# Nanobody design against a phage acetyltransferase

The binder covers a surface where a helical stretch of the target meets a group of strands, with hydrophobic and aromatic side chains bordered by charged and polar ones. The target is a putative N-acetyltransferase from Ripduovirus RP12, and the binder is a nanobody (VHH). All structures and binding effects here are model predictions, so experiments might show something different.

Target sequence: MDIIRLSHEESSGILVQARQFLTGLTHFYPGFDHWFANKVVGSLDSIVLVAMEKNCLAGIALGKVGIEPKLRCVRVHDDLQGSGLGLKLIDRMLSHLESETPHCTVAEEMMHDYSRAFVKRYGFRLSDVTKGEYRQNKLEYHWN

Starting design: EVQLVESGGGLVQAGGSLRLSCVASGITEYSVLMAWYRQPPGNERDWVATIFNSKPLYADSVKGRFTVSRDNAKNTLYLQMNSLEPEDTATYYCWDLLYNIWGQGTLVTVSS

In silico complex, binder last:
């Protein structure tokens, strides 16, 4: 299992796999494809980490460097949930962001998987909770 | 070991009221966030209400009828449920963000 940072000159093959890996997000966020193309692929401030197993994507982390560093997304293949790969992706992303506590927004469904690690492993601090920011009647947890 | 124990559920007629309690034991510090969820029979667990520090948030379906509050001296989270409807029938669970734990649940049945 190798975690690789994609370059901004990365070939379309791996980026196509990354987009397809995240396709489930379009069910909840209709603007995701446009956002991914413009804010992730087309931005020099973005960091894309992919975890590869035998030429297949096992996980992905998205981040943004800059004045306000961000941990934008962490996704792990369903078959690898609970394997610790999500934590490895976060660890590597924090190193690339050069921040121990980047800003991070987490959907309510994922908080039940990550809240203990955010508090105990990373020392993140909850800064806000909002309703309806991306999805009607759903919570978003804002950290750092 | 931290544990959450819900109580106060029961059978109530539509239009009635219930007050649920969730008592936390074994804690060493108060969580910044606690929440109520509910699982209707045969359905997934749904968010009901959250208290972040002193700020409450409510699902649209319960806003104006339910009130979440807590008493840190008693380590207890409350849910006051007024104007109950048959659609509120569910097992109600409390959740603590700091410890990432759930209670065992308390059943609320609202009859028409």
């Amino acid at each position: 299992m190798d975690i690789i940072r994609l370059s901004h000159e990365e070939s379309s093959g791996i980026l196509v796999q990354a987009r397809q890996f995240l396709t489930g997000l379009t069910h909840f966020y209709p603007g995701f494809d446009h956002w991914f193309a413009n804010k992730v692929v087309g931005s020099l401030d973005s960091i894309v980490l992919v975890a590869m197993e035998k030429n297949c994507l096992a996980g992905i982390a998205l981040g943004k460097v800059g004045i306000e560093p961000k941990l934008r997304c962490v996704r792990v293949h369903d078959d690898l949930q609970g394997s610790g790969l999500g934590l490895k992706l976060i660890d590597r992303m924090l190193s690339h962001l050069e921040s121990e506590t980047p800003h991070c927004t987490v959907a309510e469904e994922m908080m039940h998987d990550y809240s203990r690690a955010f508090v105990k492993r990373y020392g993140f601090r909850l800064s806000d909770v909002t309703k309806g920011e991306y999805r009607q009647n759903k919570l978003e947890y804002h950290w750092n | 070991e931290v544990q959450l124990v819900e109580s106060g559920g029961g059978l109530v007629q539509a239009g009635g009221s219930l007050r649920l309690s969730c008592v936390a034991s074994g804690i060493t510090e108060y969580s910044v966030l606690m929440a109520w969820y509910r699982q209707p029979p045969g359905n997934e667990r749904d968010w009901v209400a959250t208290i972040f520090n002193s700020k409450p948030l409510y699902a649209d379906s319960v806003k104006g009828r339910f009130t979440v509050s807590r008493d840190n001296a008693k380590n207890t989270l409350y849910l006051q449920m007024n104007s109950l409807e048959p659609e509120d029938t569910a097992t109600y669970y409390c959740w603590d963000l700091l410890y990432n734990i759930w209670g065992q649940g308390t059943l609320v049945t609202v009859s028409s």

Numbering runs sequentially along each chain and follows no antibody scheme. At the start, binder Val32, Leu33 and Phe52 gather around target Leu126, while binder Leu97 rests against target Tyr141 and Trp143. Binder Tyr37, Trp95, Asn100 and Trp102 surround target His112, and binder Asp60 forms a salt bridge with target Lys131. Every swap is in the binder, and each trial builds on the current lead, initially the starting design.

## Trial 1

Leu33 to Ser in CDR1, with Lys55 to Arg in CDR2, gives a better predicted binder, which becomes the current lead. Lys55 only grazes target Asp128, whereas Arg55 forms a salt bridge with it and hydrogen bonds to the backbone of target Val129. Binder Leu97 also gains a backbone hydrogen bond to target Ser115. Ser33 gives up packing against target Leu126 and Tyr141, so arginine is the likelier source of the gain, though neither swap is tested alone.

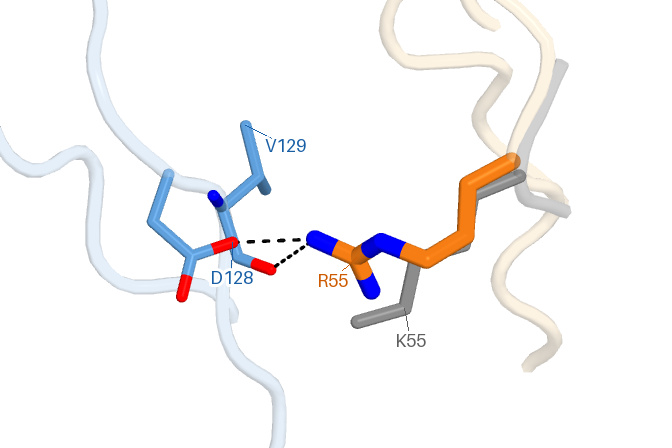
Lys55 to Arg beside target Asp128 and Val129, with the old side chain gray, the new one orange and target residues blue. These views use one predicted model apiece and draw its polar contacts as dashes; the text goes by what most predictions agree on, which may be fewer bonds.

## Trial 2

With Tyr58 to Thr in CDR2 and Leu97 to Lys in CDR3, predicted binding is far weaker, and the current lead stays. The variant cannot be placed reliably, so only the old contacts offer clues. Leu97 lies against target Ser115, Tyr141 and Trp143, a largely aromatic patch that probably accommodates a charge poorly. Tyr58 bonds to target Lys131 through its backbone, which threonine could in principle preserve.

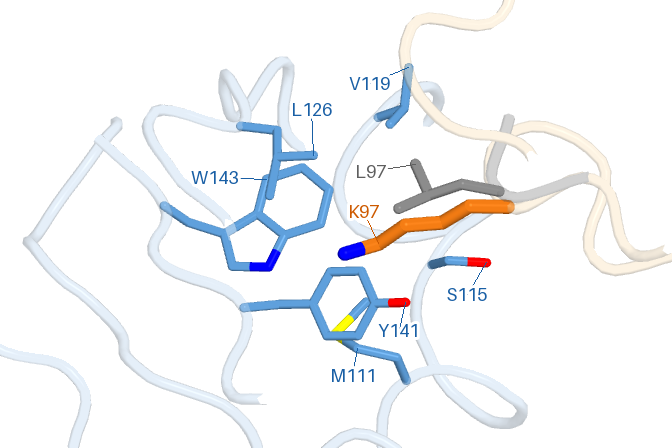
Leu97 to Lys, laid onto the earlier pose, near target Ser115, Tyr141 and Trp143.

## Trial 3

Arg55 to Glu and Leu98 to Phe are strongly disfavored by the calculation and are dropped. No dependable binding arrangement emerges. Glutamate would put a negative charge where arginine pairs with target Asp128, making repulsion plausible. In CDR3, phenylalanine may also be too bulky where Leu98 meets target Val119.

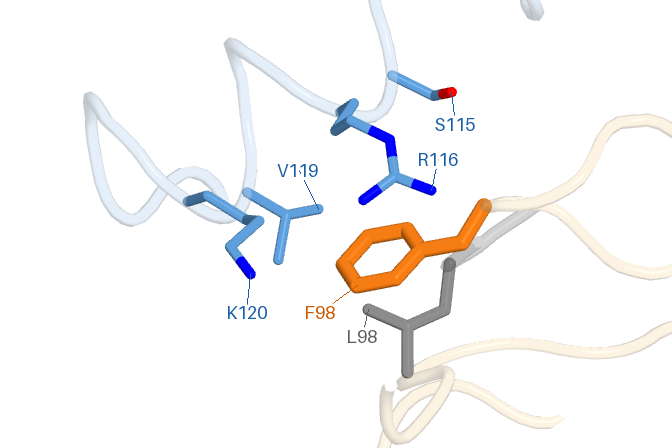
Leu98 to Phe with target Ser115, Arg116, Val119 and Lys120.

## Trial 4

Ser33 to Gly, Arg55 to Lys, Leu97 to Arg and Leu98 to Arg give much lower predicted affinity, and none is kept. The variant's position is uncertain. Both leucines make nonpolar contacts in the current lead, and arginines would replace these with positive charges near target Arg116. That mismatch may contribute, as may the loss of Arg55.

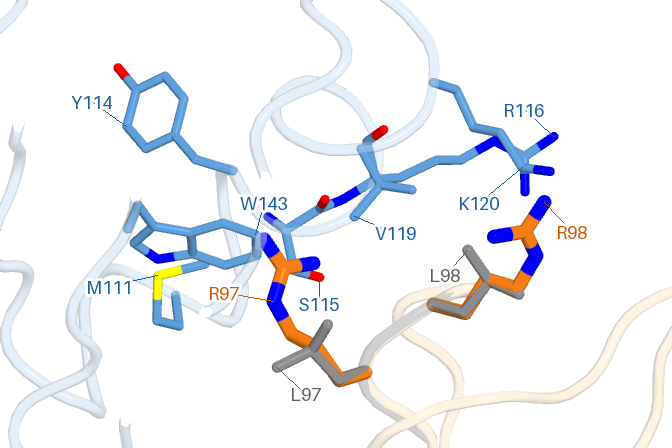
Leu97 to Arg and Leu98 to Arg, laid onto the earlier pose, near target Arg116, Val119 and Trp143.

## Trial 5

Combining Val32 to Pro, Ser33 to Gly, Arg55 to Lys and Asn100 to Gly yields a far poorer predicted binder, so the current lead holds. Before the swaps, Val32 leans on target Leu126 and Asn100 hydrogen bonds to the backbone of target His112. Adjacent proline and glycine could reshape CDR1, but without a trustworthy structure the cause remains open.

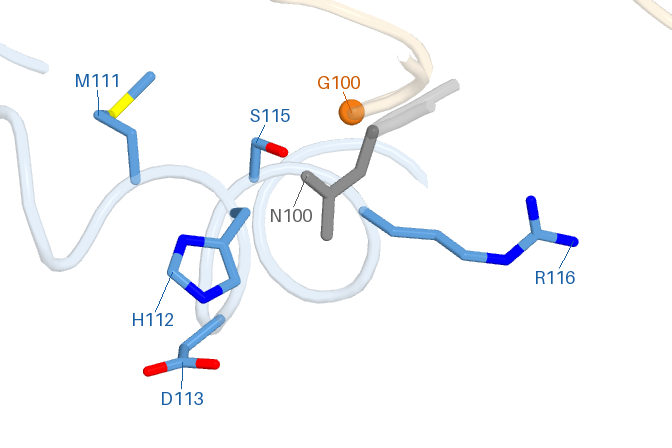
Asn100 to Gly near target His112, Ser115 and Arg116.

## Trial 6

After Ala59 to Asp and Leu98 to Gln, predicted binding is stronger, and both swaps are carried forward. In CDR2, Asp59 turns a faint contact with target Asn137 into a hydrogen bond. Gln98 loses most of the leucine's contact with target Val119. Elsewhere, binder Tyr37 settles against target Glu108, and binder Leu57 against target Leu139. The new hydrogen bond is a plausible benefit, although the two swaps cannot be separated.

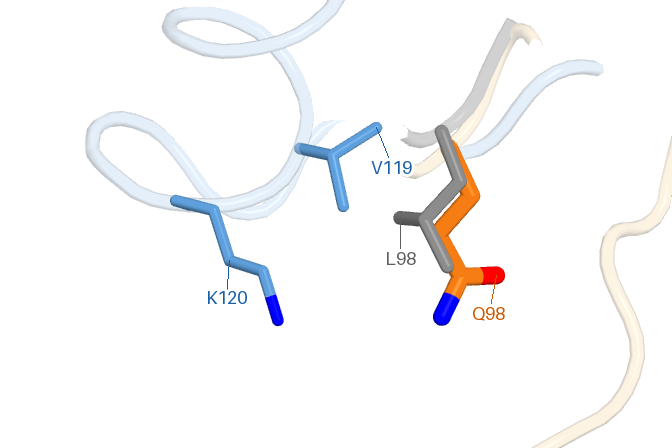
Leu98 to Gln beside target Val119 and Lys120.

## Trial 7

The variant with Pro56 to Leu and Asn100 to Gly is expected to be a much weaker binder and is set aside. Position 56 in CDR2 has no lasting target contact either way. In CDR3, Gly100 loses the hydrogen bond to target His112 and most contact with target Arg116. Binder Val32 leaves target Leu126, and binder Tyr37 exchanges target Glu108 for Tyr141. These losses may explain the result in this particular sequence.

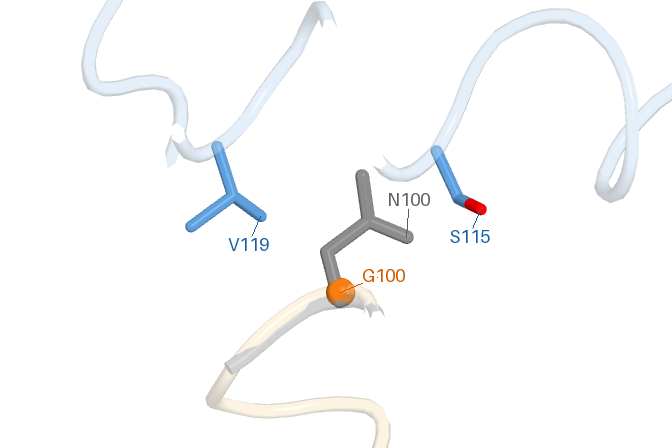
Asn100 to Gly, with the old binder laid onto the new pose, near target Ser115 and Val119.

## Trial 8

Ser33 to Asn, Phe52 to Arg, Leu57 to Asp and Asp59 to Val leave predicted affinity far lower, and all are discarded. The calculation finds no convincing placement. In the current lead, Phe52 covers target Leu126 through Val129, and Leu57 covers target Val129 through Lys131 plus Leu139. Charged replacements probably suit this partly nonpolar surface badly, and valine cannot make the side-chain hydrogen bond to target Asn137.

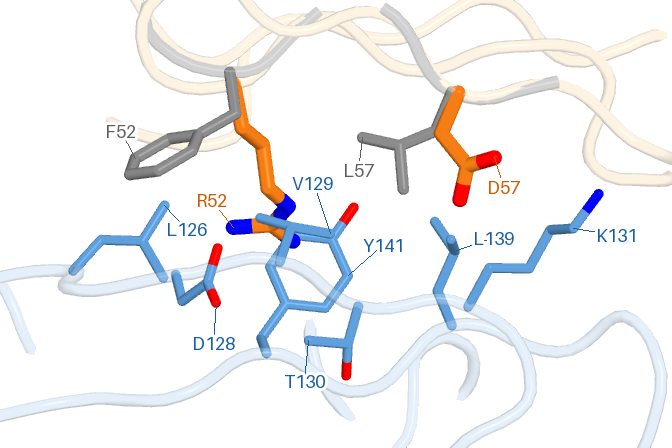
Phe52 to Arg and Leu57 to Asp, laid onto the earlier pose, near target Leu126, Asp128, Val129 and Leu139.

## Trial 9

Phe52 to Met, Leu57 to Ile, Asp59 to Glu and Leu97 to Ile make a much poorer predicted binder, leaving the current lead unchanged. The binder shifts on the target. Met52 and Ile57 no longer cover target Val129, Ile97 loses target Leu126 and Tyr141, and Glu59 trades the bond to target Asn137 for a salt bridge with Lys131. Binder Glu29 also pairs with target Lys120. The new charge pairs apparently fail to offset the altered fit.

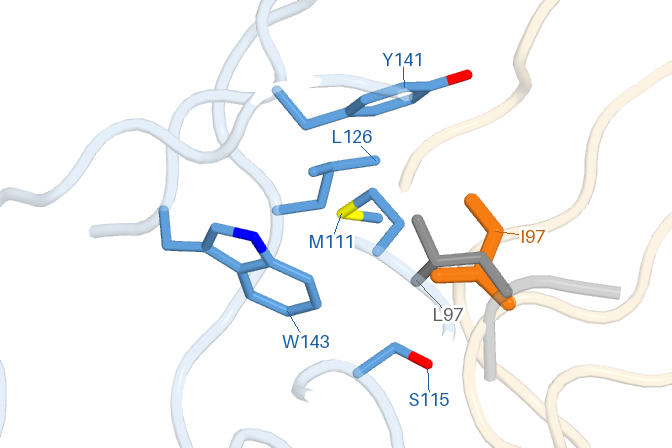
Leu97 to Ile among target Ser115, Leu126, Tyr141 and Trp143.

## Trial 10

Ser33 to Leu, Thr50 to Pro, Pro56 to Leu and Asn100 to Gly are favored by the calculation, and this variant becomes the current lead. Leu33 recovers its original packing against target Leu126 and Tyr141, while Pro50 in CDR2 only brushes target Leu139. Binder Trp47 takes over from Tyr37 in bonding to target Glu108, although binder Asp46 now brings a like charge nearby.

Gly100 again loses the bond to target His112, and Leu56 makes no steady contact. The pair disfavored in trial 7 is thus accommodated alongside Leu33 and Pro50, perhaps because the restored hydrophobic packing compensates.

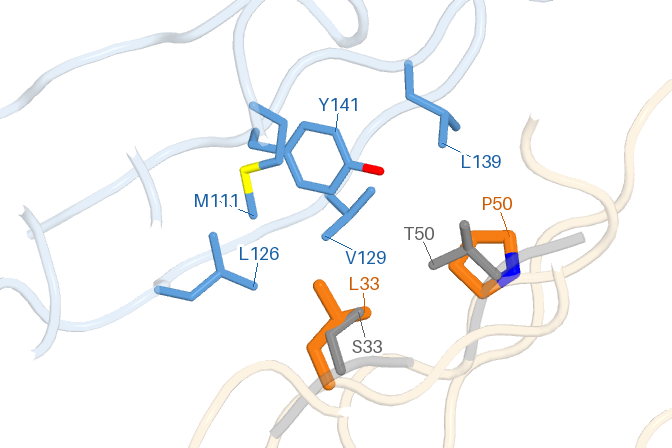
Ser33 to Leu and Thr50 to Pro with target Leu126, Leu139 and Tyr141.

## Trial 11

With Arg55 to Lys, Leu56 to Thr, Leu57 to Tyr and Gly100 to Asn, predicted binding is about the same, and the current lead is retained. Lys55 loses the salt bridge to target Asp128 and the bond to the Val129 backbone. Tyr57 supplies its own bond to that backbone and reaches target Leu139, while Asn100 rests against target Arg116. Gains and losses may roughly cancel.

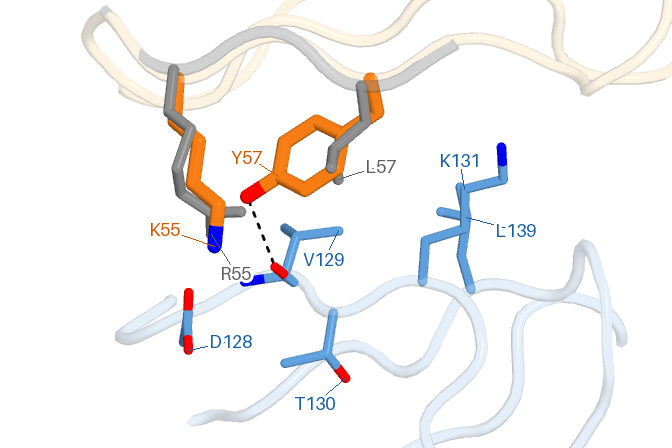
Leu57 to Tyr and Arg55 to Lys near target Asp128, Val129 and Leu139.

## Trial 12

Arg55 to Lys, Asp59 to Lys, Leu97 to Trp and Tyr99 to Lys lower the predicted affinity and are not adopted. This time Lys55 keeps the arginine's interactions. Trp97 extends to target Met111 and hydrogen bonds to Ser115. However, Lys59 loses the bond to target Asn137 and sits near the positive Lys131, Lys99 has no steady partner, and binder Tyr37 loses packing against target His112. Those changes may outweigh any benefit of the larger ring.

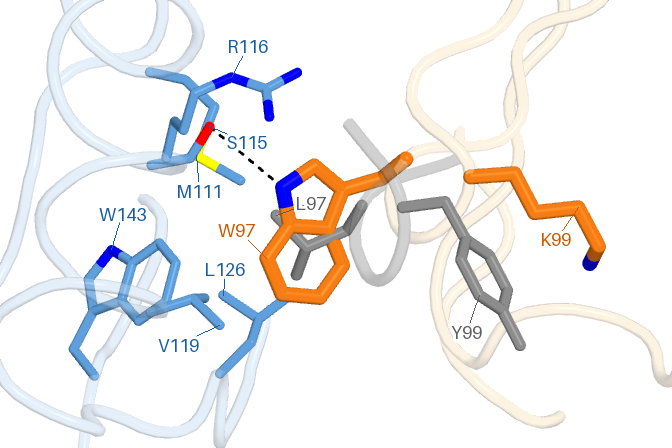
Leu97 to Trp and Tyr99 to Lys with target Met111, Ser115, Arg116 and Trp143.

## Trial 13

Leu33 to Met, Phe52 to Gly, Leu97 to Ile and Tyr99 to Phe are heavily disfavored by the calculation, so the current lead stands. The new contacts cannot be read reliably. Leu33, Phe52 and Leu97 all meet target Leu126 beforehand, and altering them together, including removing the Phe52 ring, probably dismantles that hydrophobic cluster.

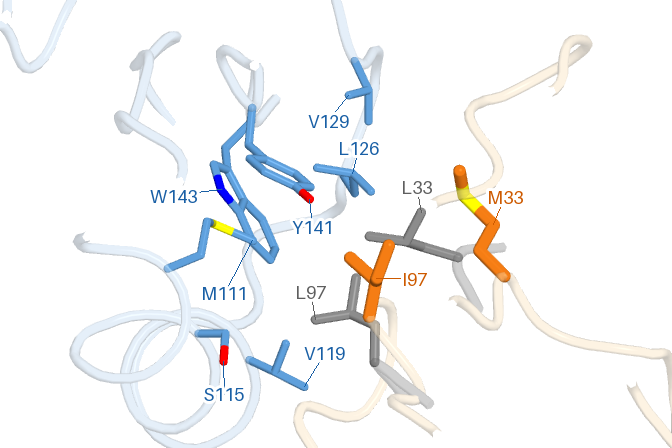
Leu97 to Ile and Leu33 to Met around target Val119, Leu126, Tyr141 and Trp143.

## Trial 14

Tyr58 to Pro with Trp95 to Ile makes predicted binding far weaker, and neither is retained. The complex is too uncertain to interpret. Proline lacks a backbone NH and restricts the chain, which could disturb the backbone bond to target Lys131. In CDR3, isoleucine offers less surface than Trp95 lays against target Met111 and His112. Either swap could be responsible.

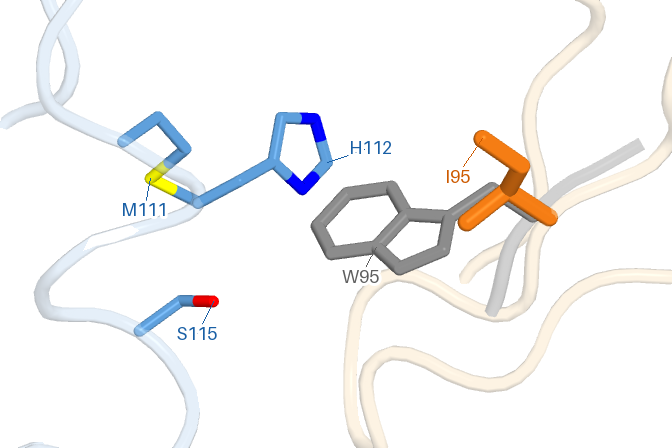
Trp95 to Ile, laid onto the earlier pose, near target Met111, His112 and Ser115.

## Trial 15

Arg55 to His and Leu57 to Phe leave predicted affinity essentially unchanged, and the current lead remains. His55 loses the links to target Asp128 and Val129, while Phe57 covers Val129 as leucine does. Binder Trp95 gains contact with target Ser115. The salt bridge therefore seems dispensable, at least with an aromatic residue at position 57.

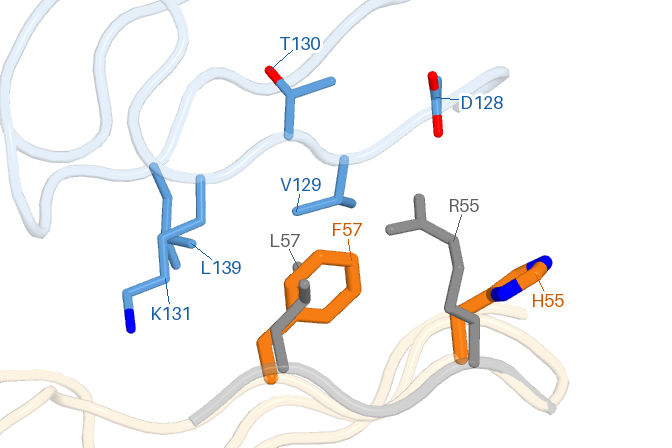
Leu57 to Phe and Arg55 to His beside target Asp128, Val129 and Lys131.

## Trial 16

A design carrying Val32 to Thr, Leu57 to Phe, Tyr58 to Trp and Leu97 to Ala is expected to be a far weaker binder and is not kept. It has no well-defined placement. Since Phe57 is tolerated in trial 15, suspicion falls on the other swaps, particularly Ala97, which is probably too short to span target Val119, Leu126 and Trp143.

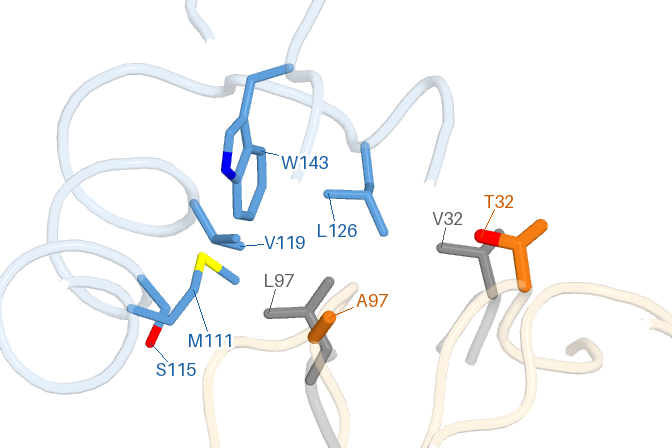
Leu97 to Ala and Val32 to Thr with target Val119, Leu126 and Trp143.

## Final design

The overall best is the design from trial 10, a far better predicted binder than the start, with a confidently modelled interface. It carries Thr50 to Pro, Lys55 to Arg, Pro56 to Leu, Ala59 to Asp, Leu98 to Gln and Asn100 to Gly, while position 33 is back to leucine.

Final sequence: EVQLVESGGGLVQAGGSLRLSCVASGITEYSVLMAWYRQPPGNERDWVAPIFNSRLLYDDSVKGRFTVSRDNAKNTLYLQMNSLEPEDTATYYCWDLQYGIWGQGTLVTVSS

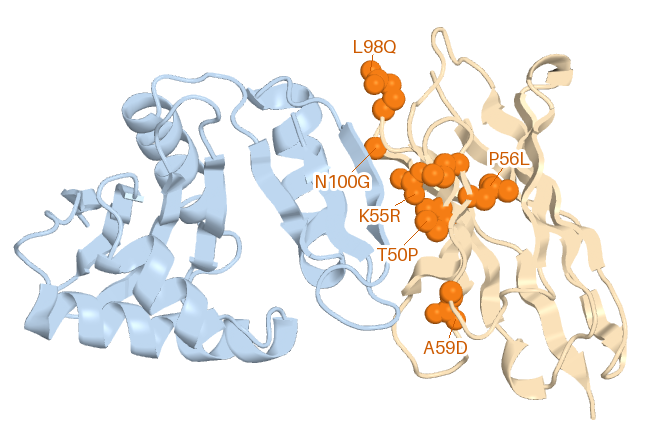
The final complex, with the target pale blue, the binder pale orange and side chains that differ from the start as orange spheres.

## What this target wants from a binder

The predictions favor a fitted hydrophobic center, with binder Leu33, Phe52 and Leu97 covering target Leu126 and nearby Val119, Tyr141 and Trp143. Beside it, aromatic binder Tyr37, Trp95 and Trp102 surround target His112, and binder Trp47 lies against target Glu108, Lys131 and Leu139.

Along CDR2, the favored design has leucine at 57 over target Val129, a backbone bond from Tyr58 to target Lys131, and aspartates at 59 and 60 facing target Asn137 and Lys131. Binder Arg55 suits target Asp128, though lysine or histidine there, combined with an aromatic residue at 57, gives similar predicted binding.

The calculation disfavors variants that put charge into the hydrophobic center, shrink binder Phe52, Trp95 or Leu97, replace binder Tyr58, or face target Asp128 with glutamate at 55. Even a set of conservative swaps can shift the binder. Every trial combines swaps, so these preferences are inferences, and they can depend on the surrounding sequence.